Target: sulfotransferase from Sagittula.

Target sequence: MTGDLTQPARDKRMLVVFSGPRAGSNLLVDILGQLPDVLALSEVFNPAGIYGLSLHPELEAELADRAGGPQVLARLFRMNPPEALALLDAAVPQDKAIVLKILPHQVHLAALRECLKTQALGALILTRRRLDQYASYLKARETGVWFGANTSALGPEGRAEQALAFAGMLDAWLADVARLCDGAGVARATVDYDRDLLPGTSDDRARHLSRHLTTLGFDVPAWEFPSASYFQRQDGTEDALDKFCNGLELGKALRGLDALDHLMSAYRPWPAPGSAPDDD

Starting minibinder sequence: MSLKNNPKYFTDLLIVAQLAHLETGVEFDKDELSDFLFSLLESVDDFDEALEKLEEFIEEYKKR

Modelled complex:
Amino acid sequence: MTGDLTQPARDKRMLVVFSGPRAGSNLLVDILGQLPDVLALSEVFNPAGIYGLSLHPELEAELADRAGGPQVLARLFRMNPPEALALLDAAVPQDKAIVLKILPHQVHLAALRECLKTQALGALILTRRRLDQYASYLKARETGVWFGANTSALGPEGRAEQALAFAGMLDAWLADVARLCDGAGVARATVDYDRDLLPGTSDDRARHLSRHLTTLGFDVPAWEFPSASYFQRQDGTEDALDKFCNGLELGKALRGLDALDHLMSAYRPWPAPGSAPDDD
Amino acid sequence: MSLKNNPKYFTDLLIVAQLAHLETGVEFDKDELSDFLFSLLESVDDFDEALEKLEEFIEEYKKR
């Protein structure tokens, strides 16, 4: 016999990316979805729909059948995330891990707590410099109604009070996620966009992400990352303020509020309980 | 395009709530806020109307 006579159920079932908007979660989920034993979804709890499911029409049909119809399925994901995840666990082959992502306010914290207690989850907390996320958010908001290359060349106009509110929302969300993971005994790892997703080679990204997945207790196969389709770091680290058409004025306003250094950095959650630092 | 199908408006509403917190110290129950925001996305197609309703919610919350 040349192979395994049985295929055991996957010990870690779901890998959940927790992020604020515009932290690079699409890139991270795309990278993870290229692993052979991963079924990658998206914002399955988005108020507009079960994002990512349409890319898997046979799974979508099976979920709707199990739930009692597509409208019943949609209501389940909106109203009962713990039961929705249990349905995913039942419908997806047991030898695959399921990747999905959750953004602020898409799931009640009480329901998220229940998901964390009842599913075999690992949590990836995705962070990025707060001002980069704010700039990207403003650009995405404008592209719904914006014009050509001139919009992207000029950069958005930032406002200090709005930047603070945006950053506060991001920080509060990720702090809540870390707290709920720790309370439920769910392993978590922090993925930093600049450190972990932007390195110039596929091997660097694989090394960084493999370390995080190992920390979460996932078996990490040999990875072959997609080559040129991923965003690469541009020459020189760009100052986040350079992304705004009024970066100088925005920077002065944030410094006057004693907030510039905070917004120029990424959220850093506290170390998980029981996690050991590197055994030096 | 309806509010439900444009996730940037959801983030806009979250920013307004966070501004209210920063300005006044009001502490929202986050799940109650989520329920309210989802109800706006389901019932209102116009962002200015949604914003007006959120501001009313905030004012009522301050009275608690």

None of these binders was made or tested, so all structures and outcomes are computed predictions.

## Step 1: F38D

Q: Phe38, on the binder's second helix, rests against the target's Pro47, Arg78 and Gln106. What does F38D do to the starting design, which serves as the parent?

A: The variant ranks far worse and is dropped. It has no reliably modelled position on the target, so its contacts are unknown. Aspartate could in principle pair with Arg78, but a short, charged side chain probably cannot replace the broad ring lying against Pro47.

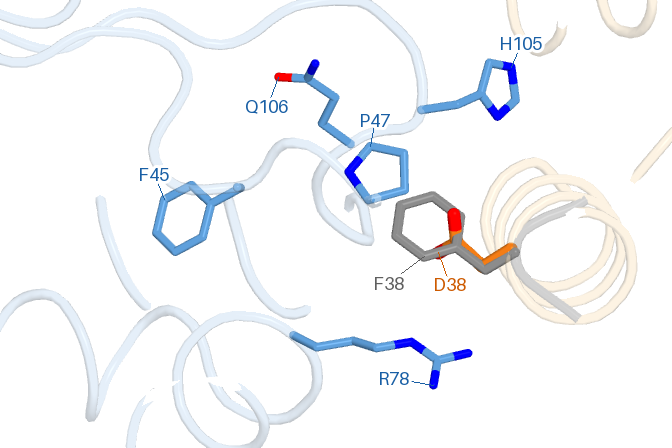
F38D overlaid on the parent's pose, with the old side chain in gray, the new one in orange and target residues, including Pro47, Arg78 and Gln106, in blue. Only one of the repeated predictions is pictured each time, with dashes for its possible hydrogen bonds; the text counts only contacts that most of the models share.

## Step 2: L22M

Q: On the binder's first helix, Leu22 touches the target's Leu164 and Ala165. How does L22M fare?

A: Predicted binding is much weaker, and the parent stays. The variant cannot be placed with confidence. Methionine is hydrophobic too, but longer and more flexible, so it may fit this patch less well, though the contacts do not explain so large an effect.

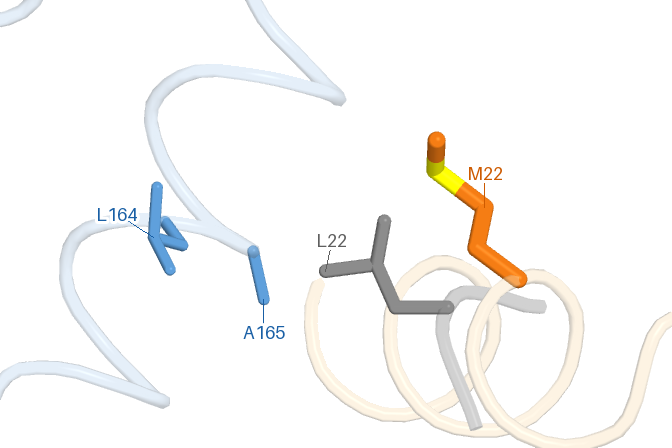
L22M superimposed on the parent's pose, beside target residues Leu164 and Ala165.

## Step 3: F38Y

Q: F38Y adds a hydroxyl to the binder ring that meets the target's Pro47, Arg78 and Gln106. What follows?

A: The modelled interface deteriorates sharply, so Phe38 is kept. No dependable bound arrangement emerges. Being aromatic is evidently not enough here: the hydroxyl may crowd the target, or be shielded from water without finding a hydrogen-bond partner.

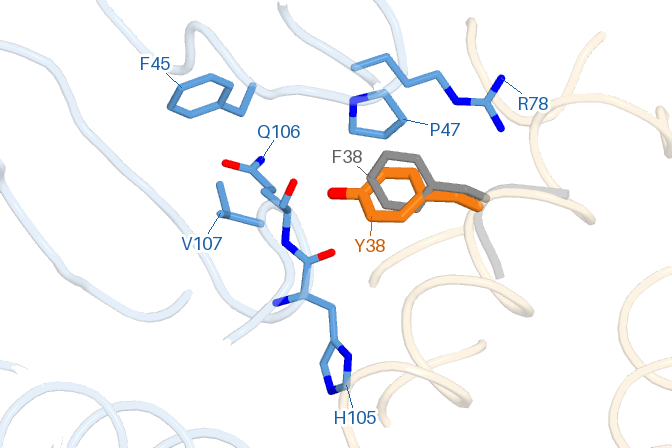
F38Y placed on the parent's pose, among target residues including Phe45, Pro47, Arg78 and Gln106.

## Step 4: D31E and F38Y

Q: Asp31, on the binder's second helix, touches the target's His108 and Leu109 and hydrogen-bonds to the backbone of Leu109 and Ala110. What happens when D31E is combined with F38Y, at the ring beside target Pro47?

A: The pair ranks far below the parent, and neither change is kept. The modelled complex is too uncertain to read. A longer acid might misalign the backbone hydrogen bonds, but F38Y already causes a large drop alone, so the effect of D31E is unknown.

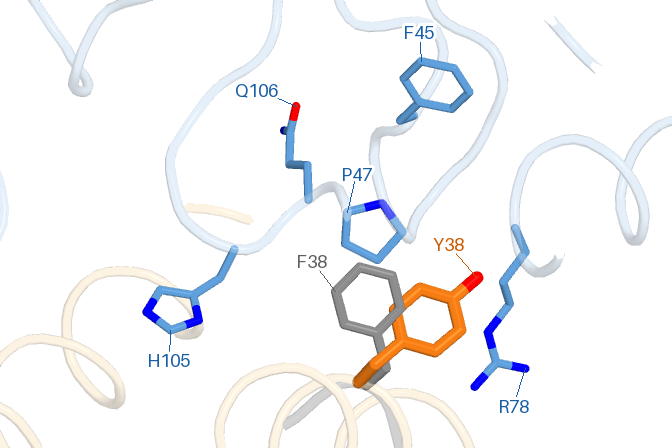
The F38Y change of this pair on the parent's pose, with target residues including Pro47, Arg78 and Gln106.

## Step 5: F10Y and F38A

Q: Binder Phe10, on the first helix, leans on target His105, while binder Phe38 covers target Pro47, Arg78 and Gln106. What is the result of F10Y with F38A?

A: Predicted affinity decreases greatly, and the parent stands. The variant finds no convincing placement. Cutting the Phe38 ring back to a methyl group is a plausible cause, given the earlier changes there, but the new hydroxyl at position 10 could also contribute.

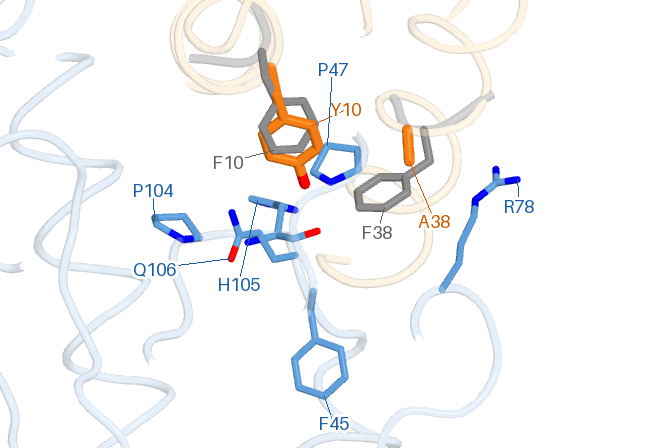
F10Y and F38A overlaid on the parent's pose, near target residues including Pro47, Arg78 and His105.

## Step 6: D35G

Q: Asp35, on the binder's second helix, forms a hydrogen bond with target His108. How does the design respond to D35G?

A: It ranks far worse, so Asp35 remains. How the variant would sit on the target is unclear. Glycine has no side chain to make the hydrogen bond and also tends to destabilize helices, and either effect could account for the loss.

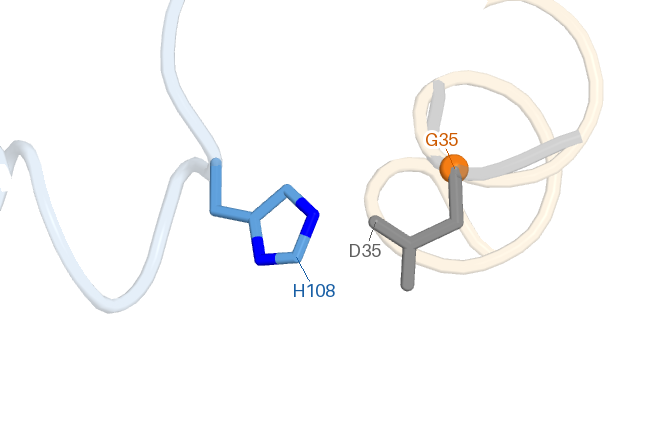
D35G superimposed on the parent's pose, next to target His108.

## Step 7: L14Y

Q: Leu14, on the binder's first helix, lies against the target's His105 and Met169. What does L14Y bring?

A: Predicted binding becomes much weaker, and the change is discarded. There is no trustworthy complex to inspect. Leucine probably suits a confined space by Met169, where a larger, rigid ring with a polar tip could push the two proteins apart.

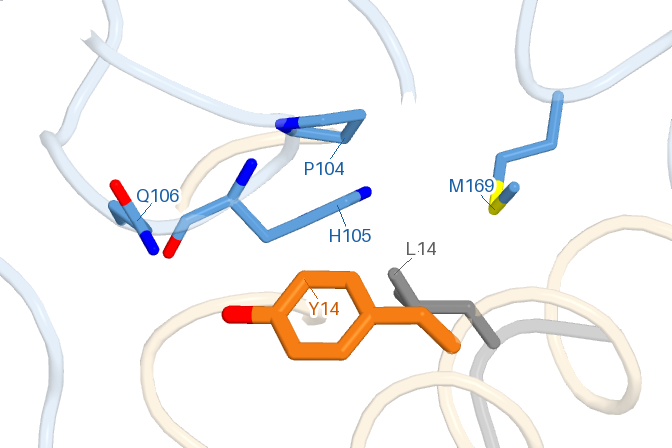
L14Y placed on the parent's pose, with target residues Pro104, His105, Gln106 and Met169.

## Step 8: F38Q

Q: F38Q puts a neutral amide in place of the binder ring that contacts target Pro47, Arg78 and Gln106. How does it compare with the parent?

A: It ranks far worse and is set aside. Its binding geometry is again unresolved. Aspartate, tyrosine and glutamine have each done poorly as single changes, which suggests that the site favors both the shape of phenylalanine and its entirely nonpolar ring.

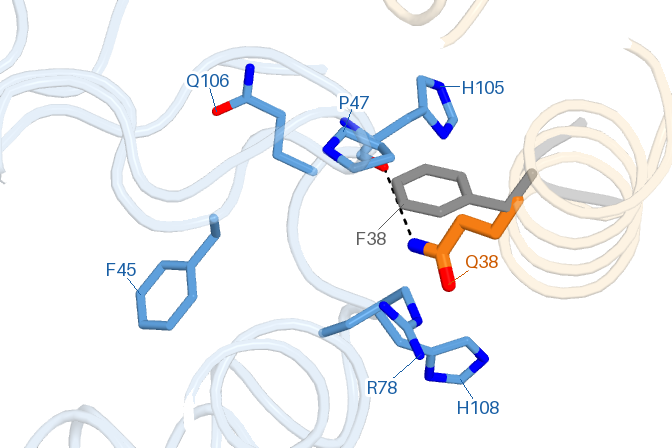
F38Q with nearby target residues, including Pro47, Arg78, His105 and Gln106.

## Step 9: D12A

Q: Asp12, on the binder's first helix, makes a hydrogen bond to target Tyr137 and a salt bridge with target Arg141. What is the effect of D12A?

A: Predicted affinity decreases steeply, and the starting design is still the parent. The variant's position on the target is uncertain. Alanine can make neither polar interaction, so the likely cause is the loss of an anchor for this helix.

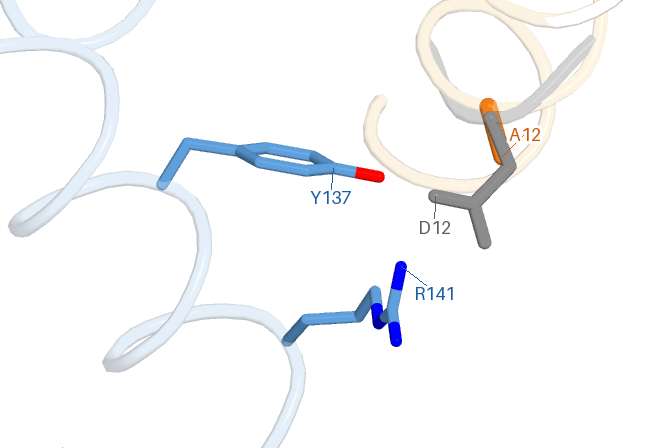
D12A overlaid on the parent's pose, with target residues Tyr137 and Arg141.

## Step 10: K8Y

Q: Lys8, on the binder's first helix, only grazes the target's Tyr137, Ala140, Arg141 and Gly144. What happens with K8Y?

A: The modelled interface improves, and this variant becomes the parent. Tyr8 settles against target Tyr137, Ala140 and Arg141, although binder Phe38 loses touch with target Arg78. A flat ring probably covers this patch better than a flexible lysine, and removing a positive charge near Arg141 may also help.

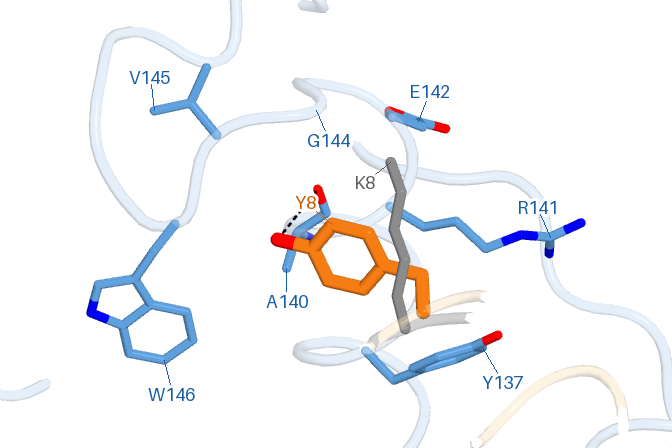
K8Y with target residues including Tyr137, Ala140, Arg141 and Gly144.

## Step 11: L33G

Q: Leu33, on the binder's second helix, sits against target His105. How does L33G affect the new parent?

A: The variant ranks far worse, so Leu33 is retained. No well-defined complex is predicted. Glycine probably leaves a gap beside His105, and it may loosen the helix that also presents binder Asp31, Asp35 and Phe38.

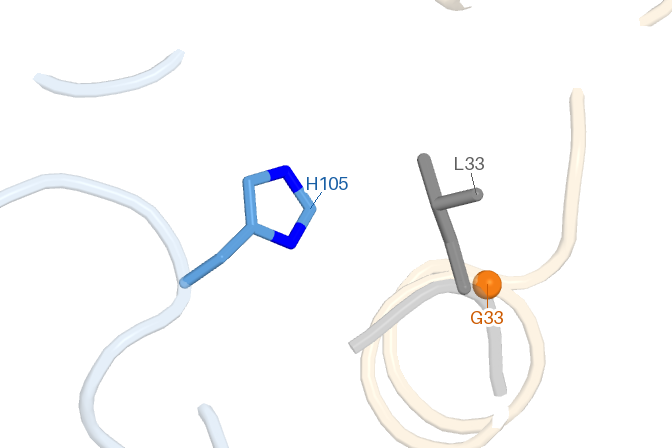
L33G superimposed on the parent's pose, beside target His105.

## Step 12: F10L and S34T

Q: Binder Phe10 on the first helix and Ser34 on the second both touch target His105, and Ser34 also hydrogen-bonds to it. What do F10L and S34T do together?

A: Predicted binding is stronger, and both changes pass into the parent. Leu10 now meets target Pro47, while Thr34 keeps the hydrogen bond to His105 and rests against target His108. Elsewhere, binder Asp12, Ile15 and Val16 gain contact with target Trp146, and a backbone hydrogen bond between binder Lys30 and His105 disappears.

Threonine adds a methyl group while preserving the hydroxyl, and the smaller leucine may let the first helix settle differently. Neither change is tried alone, so the credit cannot be divided.

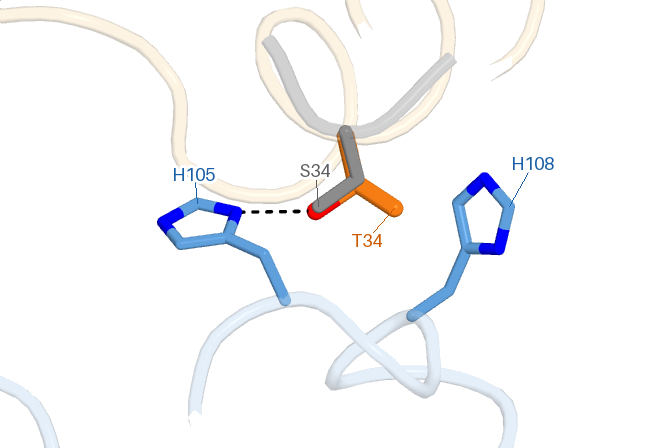
S34T with target residues His105 and His108.

## Step 13: N5Y

Q: Asn5 lies in a loop before the binder's first helix and has no lasting contact with the target. What comes of N5Y?

A: Predicted affinity increases, making this design the parent. Tyr5 reaches target Ala48. Meanwhile, binder Asp12 and Ile15 lose contact with target Trp146, as does binder Phe38 with target His108. The larger side chain probably extends the interface over a small nonpolar patch, apparently by enough to outweigh those losses.

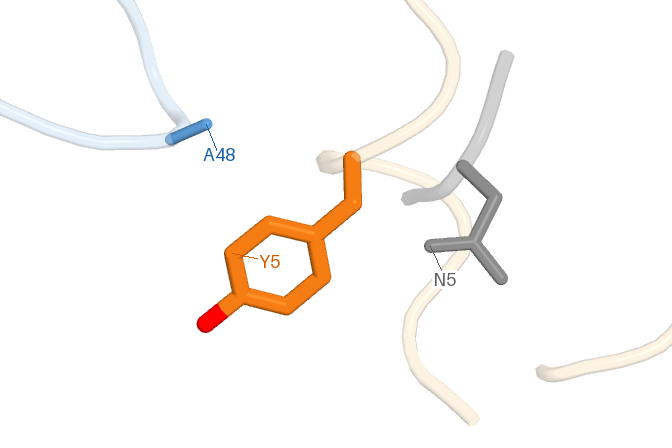
N5Y next to target Ala48.

## Step 14: K30L

Q: Lys30, on the binder's second helix, touches target Leu109 and forms a salt bridge with target Asp176. How does K30L fare?

A: The design ranks worse, and the parent keeps Lys30. Leu30 contacts target His105 and Leu109 but no longer engages Asp176. Lysine seems better suited because it offers both a hydrocarbon stem for Leu109 and a positive tip for the acid.

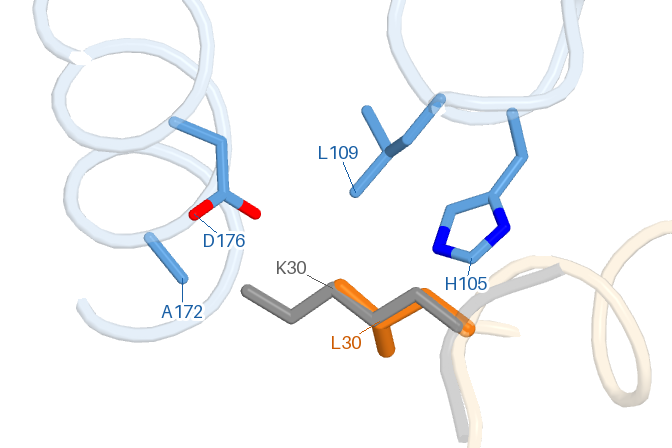
K30L with target residues His105, Leu109, Ala172 and Asp176.

## Step 15: I58V

Q: Ile58, on the binder's third helix, makes no consistent contact with the target. What does I58V do?

A: Predicted binding is essentially unchanged, and the parent is kept. Val58 does not engage the target either, so trimming one carbon here probably matters little to the interface.

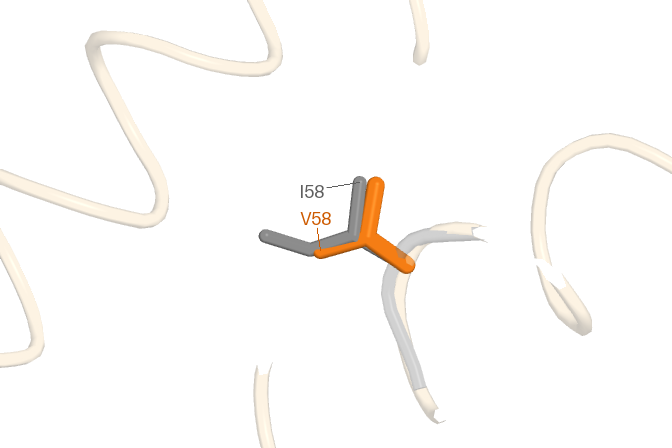
I58V, with no target residue near enough to be shown.

## The resulting design

The best design is the one from step 13. It carries N5Y, K8Y, F10L and S34T, ranks far better than the start, and has a confidently predicted interface.

Its sequence: MSLKYNPYYLTDLLIVAQLAHLETGVEFDKDELTDFLFSLLESVDDFDEALEKLEEFIEEYKKR

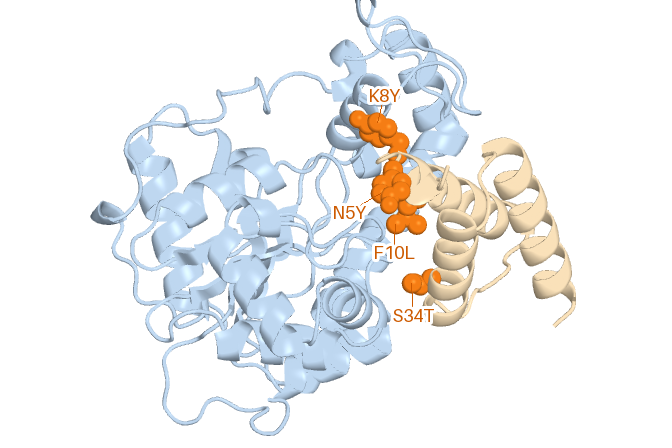
The whole complex, with the target in pale blue, the binder in pale orange and the side chains from N5Y, K8Y, F10L and S34T as orange spheres.

## What this target wants from a binder

On the binder's first helix, the predictions favor tyrosine at position 8 and aspartate at 12, both facing target Tyr137 and Arg141. Leucine is preferred to tyrosine at 14, by target His105, and to methionine at 22, by target Leu164 and Ala165. Binder Thr11, Ile15, Gln18 and Leu19 also line the target helix around Ala165 and Phe166, but are never varied.

On the second helix, the predictions favor a positive charge at 30 for target Asp176, leucine at 33 for target His105, aspartate at 35 to hydrogen-bond with target His108, and phenylalanine at 38 against target Pro47 and Gln106. Threonine at 34 is favored in combination with leucine at 10. Binder Asp31 bonds to the target backbone and binder Glu42 pairs with target Arg78, though no step isolates their contributions.

Overall, the predictions favor adding ring surface where contact is faint or absent, as at binder positions 5 and 8, while preserving the close fits already present. They argue against removing the charges at 12 and 30, putting glycine in the second helix, or introducing a polar group at 38, even a single hydroxyl.